# A minibinder against molybdopterin synthase catalytic subunit

Target, the molybdopterin synthase catalytic subunit of a Verrucomicrobiota bacterium: MKLFVQLSSDPIAPLPDAGDSTAGAVITFSGVVRDKEENHPITSLFYEAYHPMAEAQIRDIAQKLSNQHPCTSVEILHRLGHIQVGEASLWIRVKAPHRKEAFALLTQFLDRLKQDVPIWKTQPSQ

Starting minibinder, 87 residues: DEERREFRRVVKESSEELVEEMIKIDEEEEEEVFRRLYRRLVRRMEESPARRLFRKHSRKLRRSFRAYAKLIVENKEEYAEKKKKRQ

Predicted starting complex, target first:
């Protein structure tokens, strides 16, 4: 399984797609900053990651989930720092032989990311 | 800024301690050593400007550290080599 992980303050740009003739399913997911947080209007969020834990856990989670749900590639971009409403904070592309594996990996990865990976969103400091 | 800086510092130092200790123990000792190290992290957070931010994220932080401890124990040789490079 091909795995790519990048945590960066740069705006997200989807990675080039070299194609994969063995993948019958390709799912792309974007997490976008919404205009409300905990029912309060916001204009931006601040994302912070705690290295080396964050990247190590993302890689481990993706690898273990791919062992349970065979996928050919998983590509993960997480943006850090100040992110404006409407801009993406997260971009994921999963390629698998069939859609069942792709959806299963993606949905479970998103749950684990929120639960276990030390990336926090906060509002800008005063 | 001071609050976030201290939170980041404590997390970083505690994660380095976790690597240092977890690479040299048996799997049977994992739970006991983890609890001791995490209690030390909690004490550092509660006695610092990071207290408020720590309390906001405490459940996720504990889960993150627990998961990291397990990952280290599963890959001791890799983490021992990474520690040498950071020194």
């Amino acid at each position: 399984m091909k795995l790519f992980v990048q945590l960066s303050s740069d705006p997200i740009a989807p990675l080039p797609d070299a194609g994969d003739s063995t993948a019958g399913a390709v799912i792309t997911f974007s997490g976008v900053v919404r205009d409300k947080e905990e029912n309060h209007p916001i204009t931006s969020l601040f994302y912070e990651a705690y290295h080396p834990m964050a990247e190590a856990q993302i890689r481990d989670i993706a690898q273990k989930l791919s062992n349970q749900h065979p996928c050919t590639s998983v590509e993960i971009l997480h943006r850090l720092g100040h992110i404006q409403v409407g801009e993406a904070s997260l971009w994921i592309r999963v390629k698998a032989p069939h859609r069942k594996e792709a959806f299963a990996l993606l949905t479970q990865f998103l749950d684990r990311l929120k639960q276990d990976v030390p990336i926090w969103k906060t509002q800008p400091s005063q | 800024d001071e609050e976030r800086r201290e939170f980041r510092r404590v997390v970083k130092e505690s994660s380095e301690e976790l690597v240092e200790e977890m690479i040299k123990i048996d799997e049977e000792e994992e739970e006991e050593v983890f609890r001791r190290l995490y209690r030390r992290l909690v004490r550092r957070m509660e006695e610092s400007p990071a207290r408020r931010l720590f309390r906001k994220h405490s459940r996720k932080l504990r889960r993150s550290f627990r998961a990291y401890a397990k990952l280290i124990v599963e890959n001791k040789e890799e983490y021992a080599e990474k520690k040498k490079k950071r020194q």

The site combined a hydrophobic patch (target Y50, M53, P118 and W120) with acidic side chains (target E48, D60 and D116) and accessible backbone from target K114 to I119. Helix 1 of the binder lay against target E48, Y50 and M53, while helix 3 ran from target W120 past that backbone to the target helix carrying M53 through K64. All structures and binding effects described here were predicted by computation, and none was measured.

Each round mutated the parent, meaning the best binder design up to that point.

Round 1. A67Q and L71Y, both in helix 3, were together predicted to weaken binding. Binder A67 had only grazed target Q57, and the longer glutamine rested against target D116 instead. Tyrosine at 71 kept the leucine's partners, target A56 and D60. The added bulk may have fitted poorly, but neither mutation was tested alone, and neither was kept.

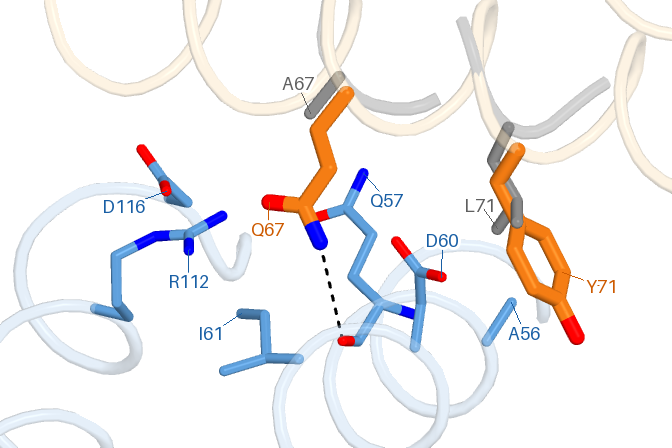
L71Y and A67Q near target A56, Q57, D60 and D116, with old side chains in gray, new ones in orange and target residues in blue. Throughout, dashed lines are the polar contacts of just the one model drawn; some don't hold up in repeat predictions, and the text doesn't count them.

Round 2. K12E in helix 1 and L71I in helix 3 were predicted to strengthen binding, and the pair entered the parent. Position 12 made no lasting contact with the target before or after. Isoleucine at 71 stayed against target D60 and exchanged A56 for Q57. Elsewhere, binder R4 gained a salt bridge to target E48, binder R8 a hydrogen bond to the backbone of target A49, and binder Y68 contact with target A56. The binder may have seated better overall, although the credit could not be divided between the mutations.

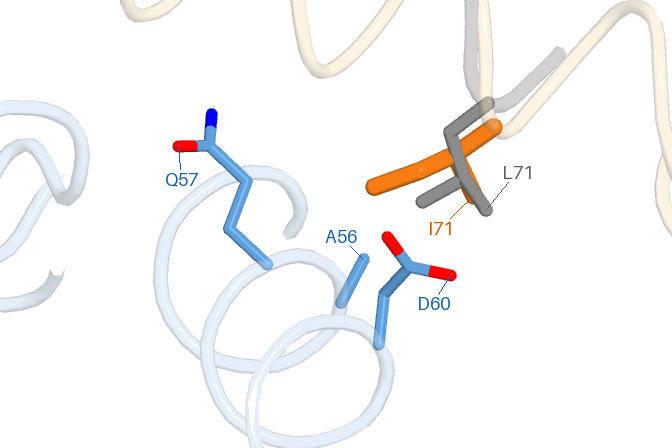
L71I beside target A56, Q57 and D60.

Round 3. With R8I in helix 1, the design was expected to be a weaker binder and was dropped. The arginine had lain against target E48 and Y50, forming a salt bridge to E48 and a hydrogen bond to the A49 backbone. Isoleucine retained only the Y50 contact, suggesting that this target strand called for a charged hydrogen bond donor as well as nonpolar packing.

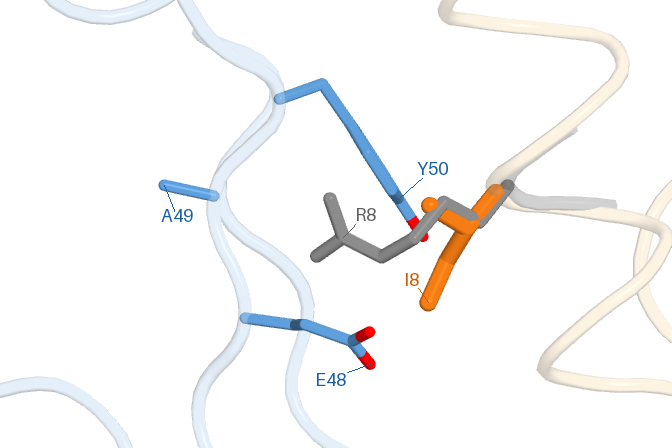
R8I with target E48, A49 and Y50.

Round 4. S64G in helix 3 was predicted to impair binding, so serine stayed. Glycine preserved the hydrogen bond from the binder backbone to target Q57, but lost serine's bond to the target D116 backbone and its contact with P118. Binder R8 also let go of target E48, and binder S15 of target M53. The small hydroxyl side chain probably helped anchor the binder.

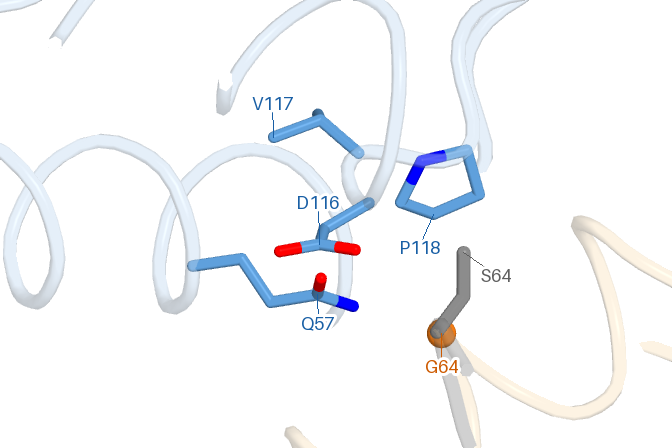
S64G with target Q57, D116, V117 and P118.

Round 5. A67G in helix 3 was predicted to improve binding and was carried forward. Alanine had just brushed target Q57, and glycine had no regular partner on the target. The contacts did not explain the gain, and glycine usually destabilizes a helix. Removing the methyl group may have eased a close approach, a guess consistent with the larger glutamine of round 1.

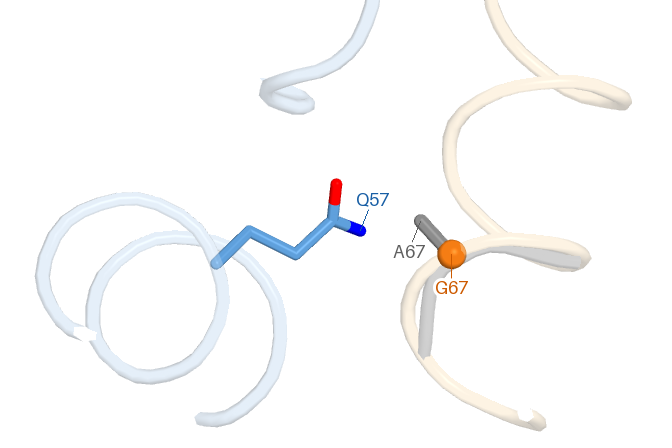
A67G next to target Q57.

Round 6. H57V in helix 3 was predicted to weaken binding and was set aside. Histidine had both leaned on target W120 and formed a hydrogen bond to it. Valine still touched the tryptophan but had no polar group to offer, so the missing bond was a plausible cause.

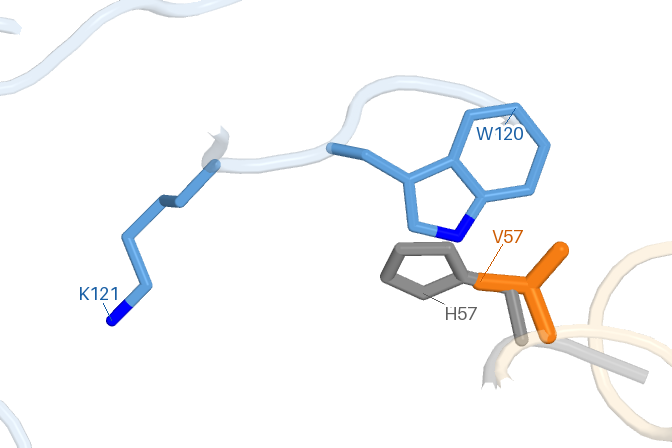
H57V with target W120 and K121.

Round 7. H57N, at the same position, left predicted binding about unchanged, and the parent retained histidine. Asparagine reproduced both the packing and the hydrogen bond with target W120. Taken with the valine result, this suggested that a polar contact mattered more here than an aromatic ring.

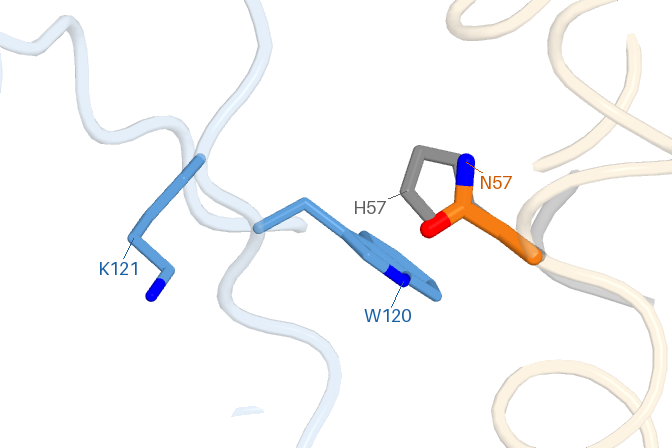
H57N with target W120 and K121.

Round 8. R4Y in helix 1 and R63Y in helix 3 were jointly predicted to impair binding, and both arginines stayed. Position 4 gave up its salt bridge to target E48, lying instead against target T122 and Q123 and bonding to the Q123 backbone. Binder R63 had only skimmed target Q115 and D116 in this parent, and its replacement settled on Q115. Binder H57 also lost its hydrogen bond to target W120. Removing positive charge near an acidic surface may have outweighed the new contacts.

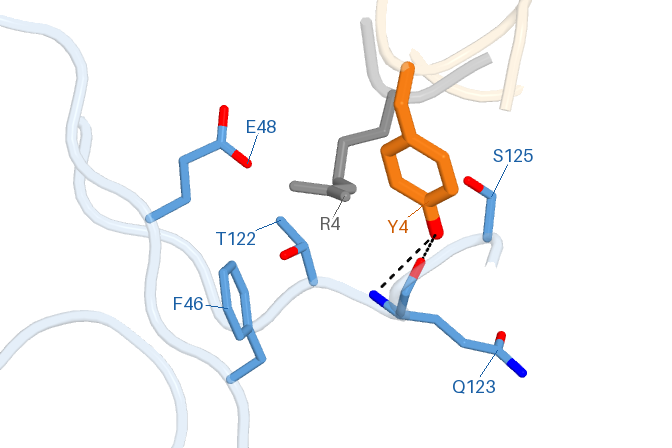
R4Y with target F46, E48, T122 and Q123.

Round 9. The variant carrying R8Y in helix 1 and Y79L in helix 4 was expected to be a much weaker binder and was discarded. Tyrosine at 8 contacted target E48 and W120 without the arginine's salt bridge or backbone hydrogen bond, while position 79 lost a faint contact with target A56. Target Y50 exchanged binder F7 for binder E12 and S15, hinting that helix 1 had shifted. Binder H57 also lost its bond to target W120, and binder K60 its contact with target Q115. The large decline could not be assigned to either mutation alone.

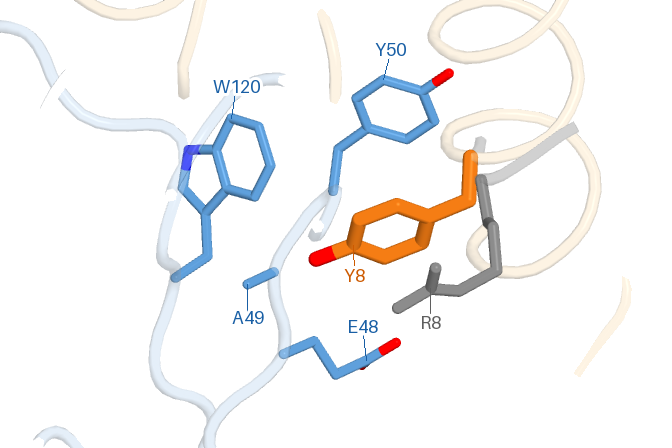
R8Y with target E48, A49, Y50 and W120.

Round 10. H57R in helix 3 was predicted to strengthen binding and became part of the parent. Arginine gave up histidine's hydrogen bond to target W120 but still lay against that ring, and it added a salt bridge to target E48 and a hydrogen bond to target Y50. Its length probably let it cover the tryptophan while delivering a charged tip to polar partners that histidine, valine and asparagine had not reached.

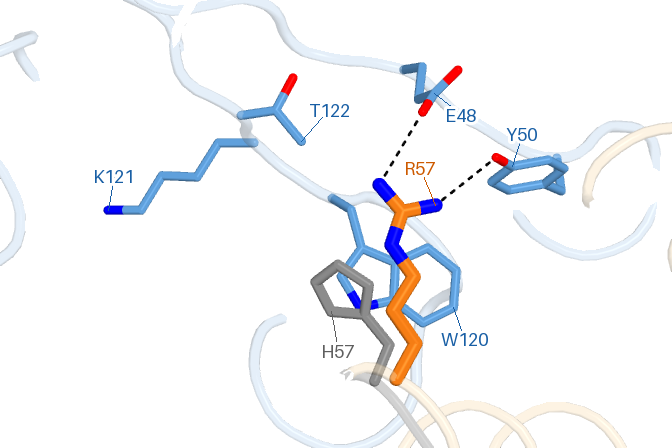
H57R with target E48, Y50 and W120.

Round 11. V11I in helix 1 made little difference to predicted binding, and valine remained. Both side chains rested on target Y50, so the extra carbon found no new partner. Binder R8 gained packing against target E48 while binder R57 lost its salt bridge there, changes that may have offset each other.

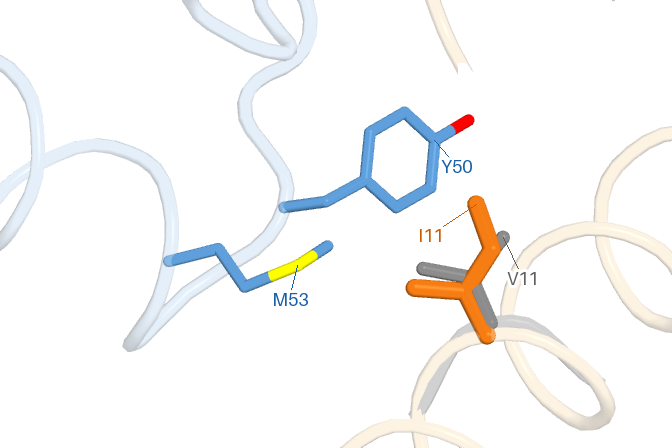
V11I with target Y50 and M53.

Round 12. E74D in helix 3 was predicted neither to improve nor to impair binding appreciably, and was not adopted. Glutamate had formed a salt bridge with target K64 while sitting near the like charge of target D60. The shorter aspartate hardly reached K64 and was no longer close to D60, so it may have shed an attraction and a repulsion together.

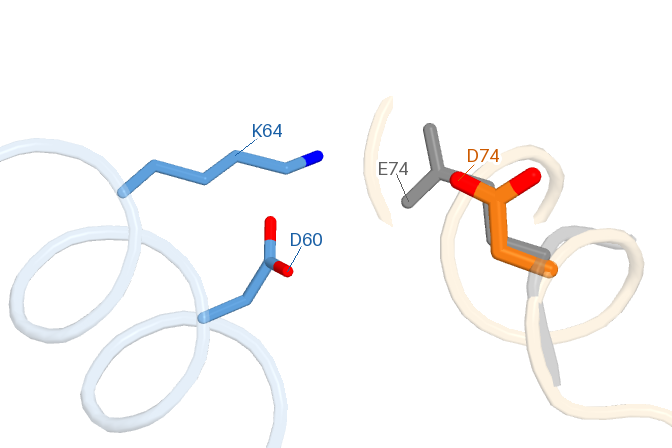
E74D with target D60 and K64.

Round 13. F7W in helix 1 was predicted to weaken binding, leaving the parent as it was. Phenylalanine had sat against target Y50. Tryptophan kept that contact, reached target W120 and formed a hydrogen bond to Y50, but binder R57 lost its own bond to the same tyrosine. The larger ring may have gained its contacts by displacing a more useful one.

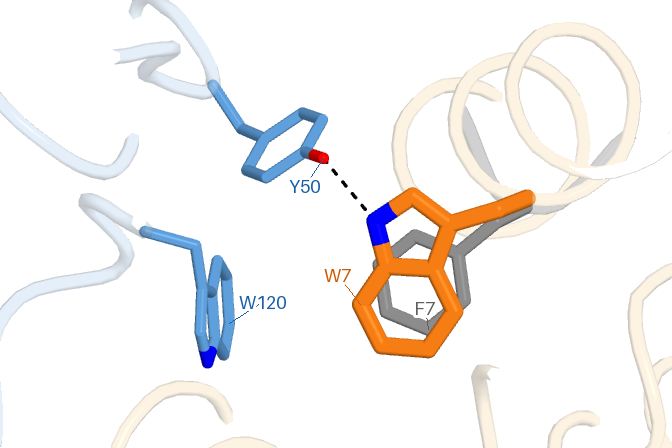
F7W with target Y50 and W120.

Round 14. R4K in helix 1 with F65S in helix 3 was predicted to impair binding severely, and neither was retained. In the parent, binder R4 had touched target F46 and paired with E48, while binder F65 had covered target M53. The variant could not be placed reliably on the target, so its contacts were unknown. Serine would offer the methionine little hydrophobic cover, and lysine has less reach than arginine, so either could have contributed.

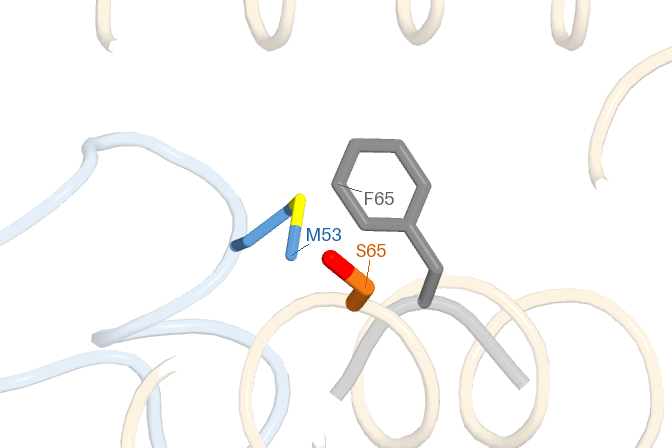
F65S beside target M53, with the variant laid onto the parent's pose.

Round 15. K60E and F65W, both in helix 3, gave a design expected to be a weaker binder, and it went no further. The lysine had donated hydrogen bonds to the backbone of target K114, V117 and I119 while lying along K114, Q115 and W120. Glutamate, which cannot donate to backbone carbonyls when charged, kept only the W120 contact. Tryptophan at 65 still covered target M53. Binder F7 and R8 gained some packing, but binder R57 and R63 lost their salt bridges to target E48 and D116. The charge reversal seemed the likelier cause, though it was not isolated.

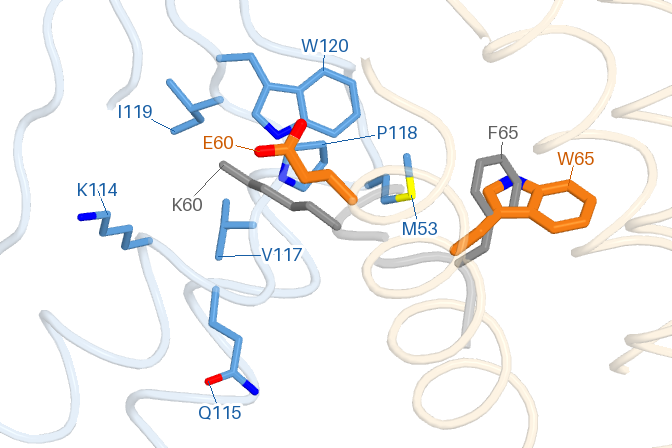
K60E and F65W with target M53, K114, V117, I119 and W120.

Round 16. The helix 3 pair I71H and E74R was predicted to weaken binding and was dropped. Position 71 shifted its packing from target Q57 to A56 and added a hydrogen bond to its existing partner, target D60. Arginine at 74 formed a salt bridge to D60, replacing glutamate's bridge to target K64. The backbone hydrogen bond to target Q57 passed from binder S64 to binder Y68. These apparently favorable contacts did not account for the outcome.

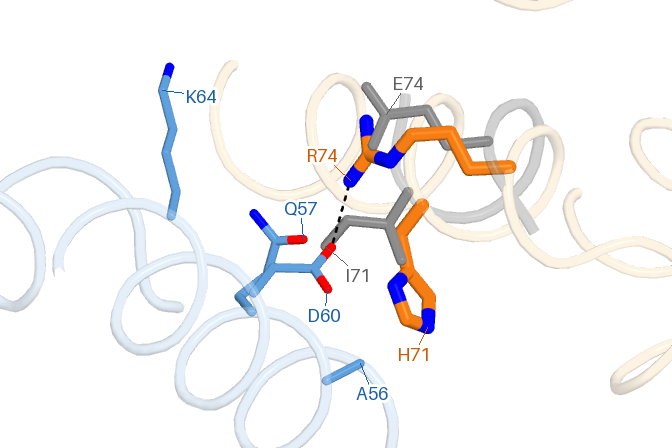
I71H and E74R with target A56, Q57, D60 and K64.

Round 17. S64Q in helix 3 was predicted to impair binding, and the parent kept serine. Glutamine spread across target D116, V117, P118 and W120 and bonded to the V117 backbone in place of the D116 backbone. Binder R63 gained packing on target D116, but binder K60 lost its bond to target V117 and its contact with Q115, and binder R57 lost its bridge to target E48. Glutamine apparently competed with the lysine, whereas glycine had offered too little.

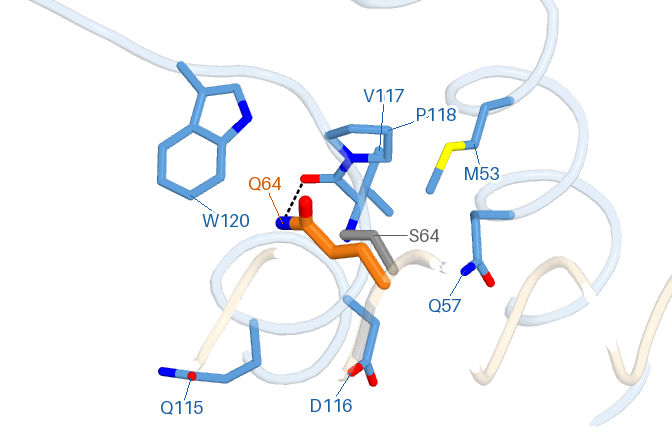
S64Q with target Q57, D116, V117, P118 and W120.

Round 18. Combining R57N with S64Q in helix 3 was predicted to weaken binding greatly, so the parent stood. Asparagine touched target W120 but lacked arginine's links to target E48 and Y50. Glutamine repeated its round 17 contacts and added a hydrogen bond to W120, which binder F7 now touched too. Binder K60 lost its contact with target Q115 and its bonds to the V117 and I119 backbone. The steeper decline than with S64Q alone pointed to a further cost from removing the arginine.

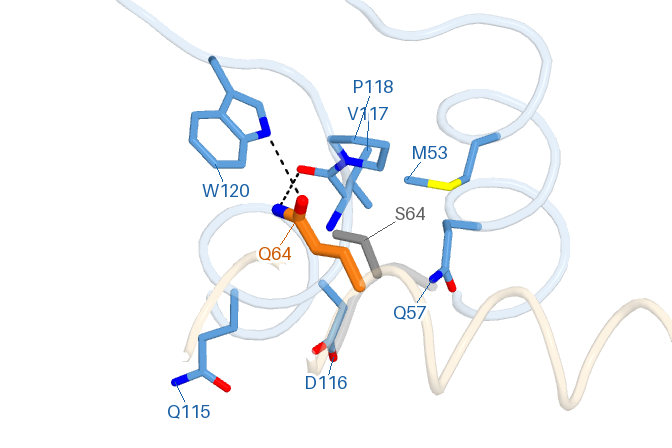
S64Q in the double mutant, with target Q115, D116, V117, P118 and W120.

Round 19. The R8L variant, altered in helix 1, was expected to be a weaker binder and was not kept. Leucine made only glancing contact with target E48, losing the salt bridge, the bond to the target A49 backbone and the packing on target Y50. As with isoleucine and tyrosine, an uncharged side chain seemed unable to replace arginine here.

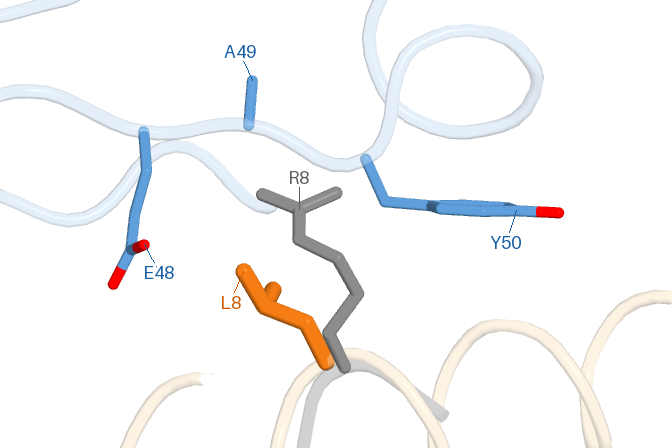
R8L with target E48, A49 and Y50.

The best design overall was the parent established in round 10, carrying K12E, H57R, A67G and L71I. It was expected to be a far stronger binder than the starting design, and its interface was modelled with confidence.

Final sequence: DEERREFRRVVEESSEELVEEMIKIDEEEEEEVFRRLYRRLVRRMEESPARRLFRKRSRKLRRSFRGYAKIIVENKEEYAEKKKKRQ

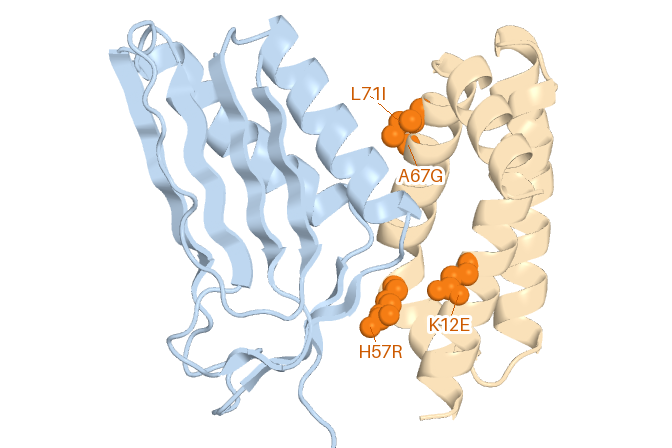
The whole final complex, with the target in pale blue, the binder in pale orange and side chains that differ from the start as orange spheres.

The predictions favored long, positively charged side chains around target E48, supplied by arginines at binder positions 4, 8 and 57. The evidence was clearest at 8 and 57, where single mutations were tested. Against the target backbone from K114 to I119, they favored a hydrogen bond donor, lysine, at binder position 60 and a small polar serine at 64, with binder R63 pairing with target D116.

Hydrophobic cover in the favored model came from binder F7 and V11 on target Y50, binder L61 on target W120, and binder F65 and Y68 on target M53, although L61 and Y68 were never varied. Facing the target helix, the predictions preferred glycine at binder position 67 and, less certainly because it arrived with K12E, isoleucine at 71. Conservative changes at 11 and 74 were tolerated.

The predictions argued against aliphatic replacements at binder positions 8 and 57, tryptophan at 7, and glycine or glutamine at 64. Paired mutations also cautioned against an acid at 60 or a small polar residue at 65. Extra contacts were generally not favored when they came at the expense of a neighbor's hydrogen bonds.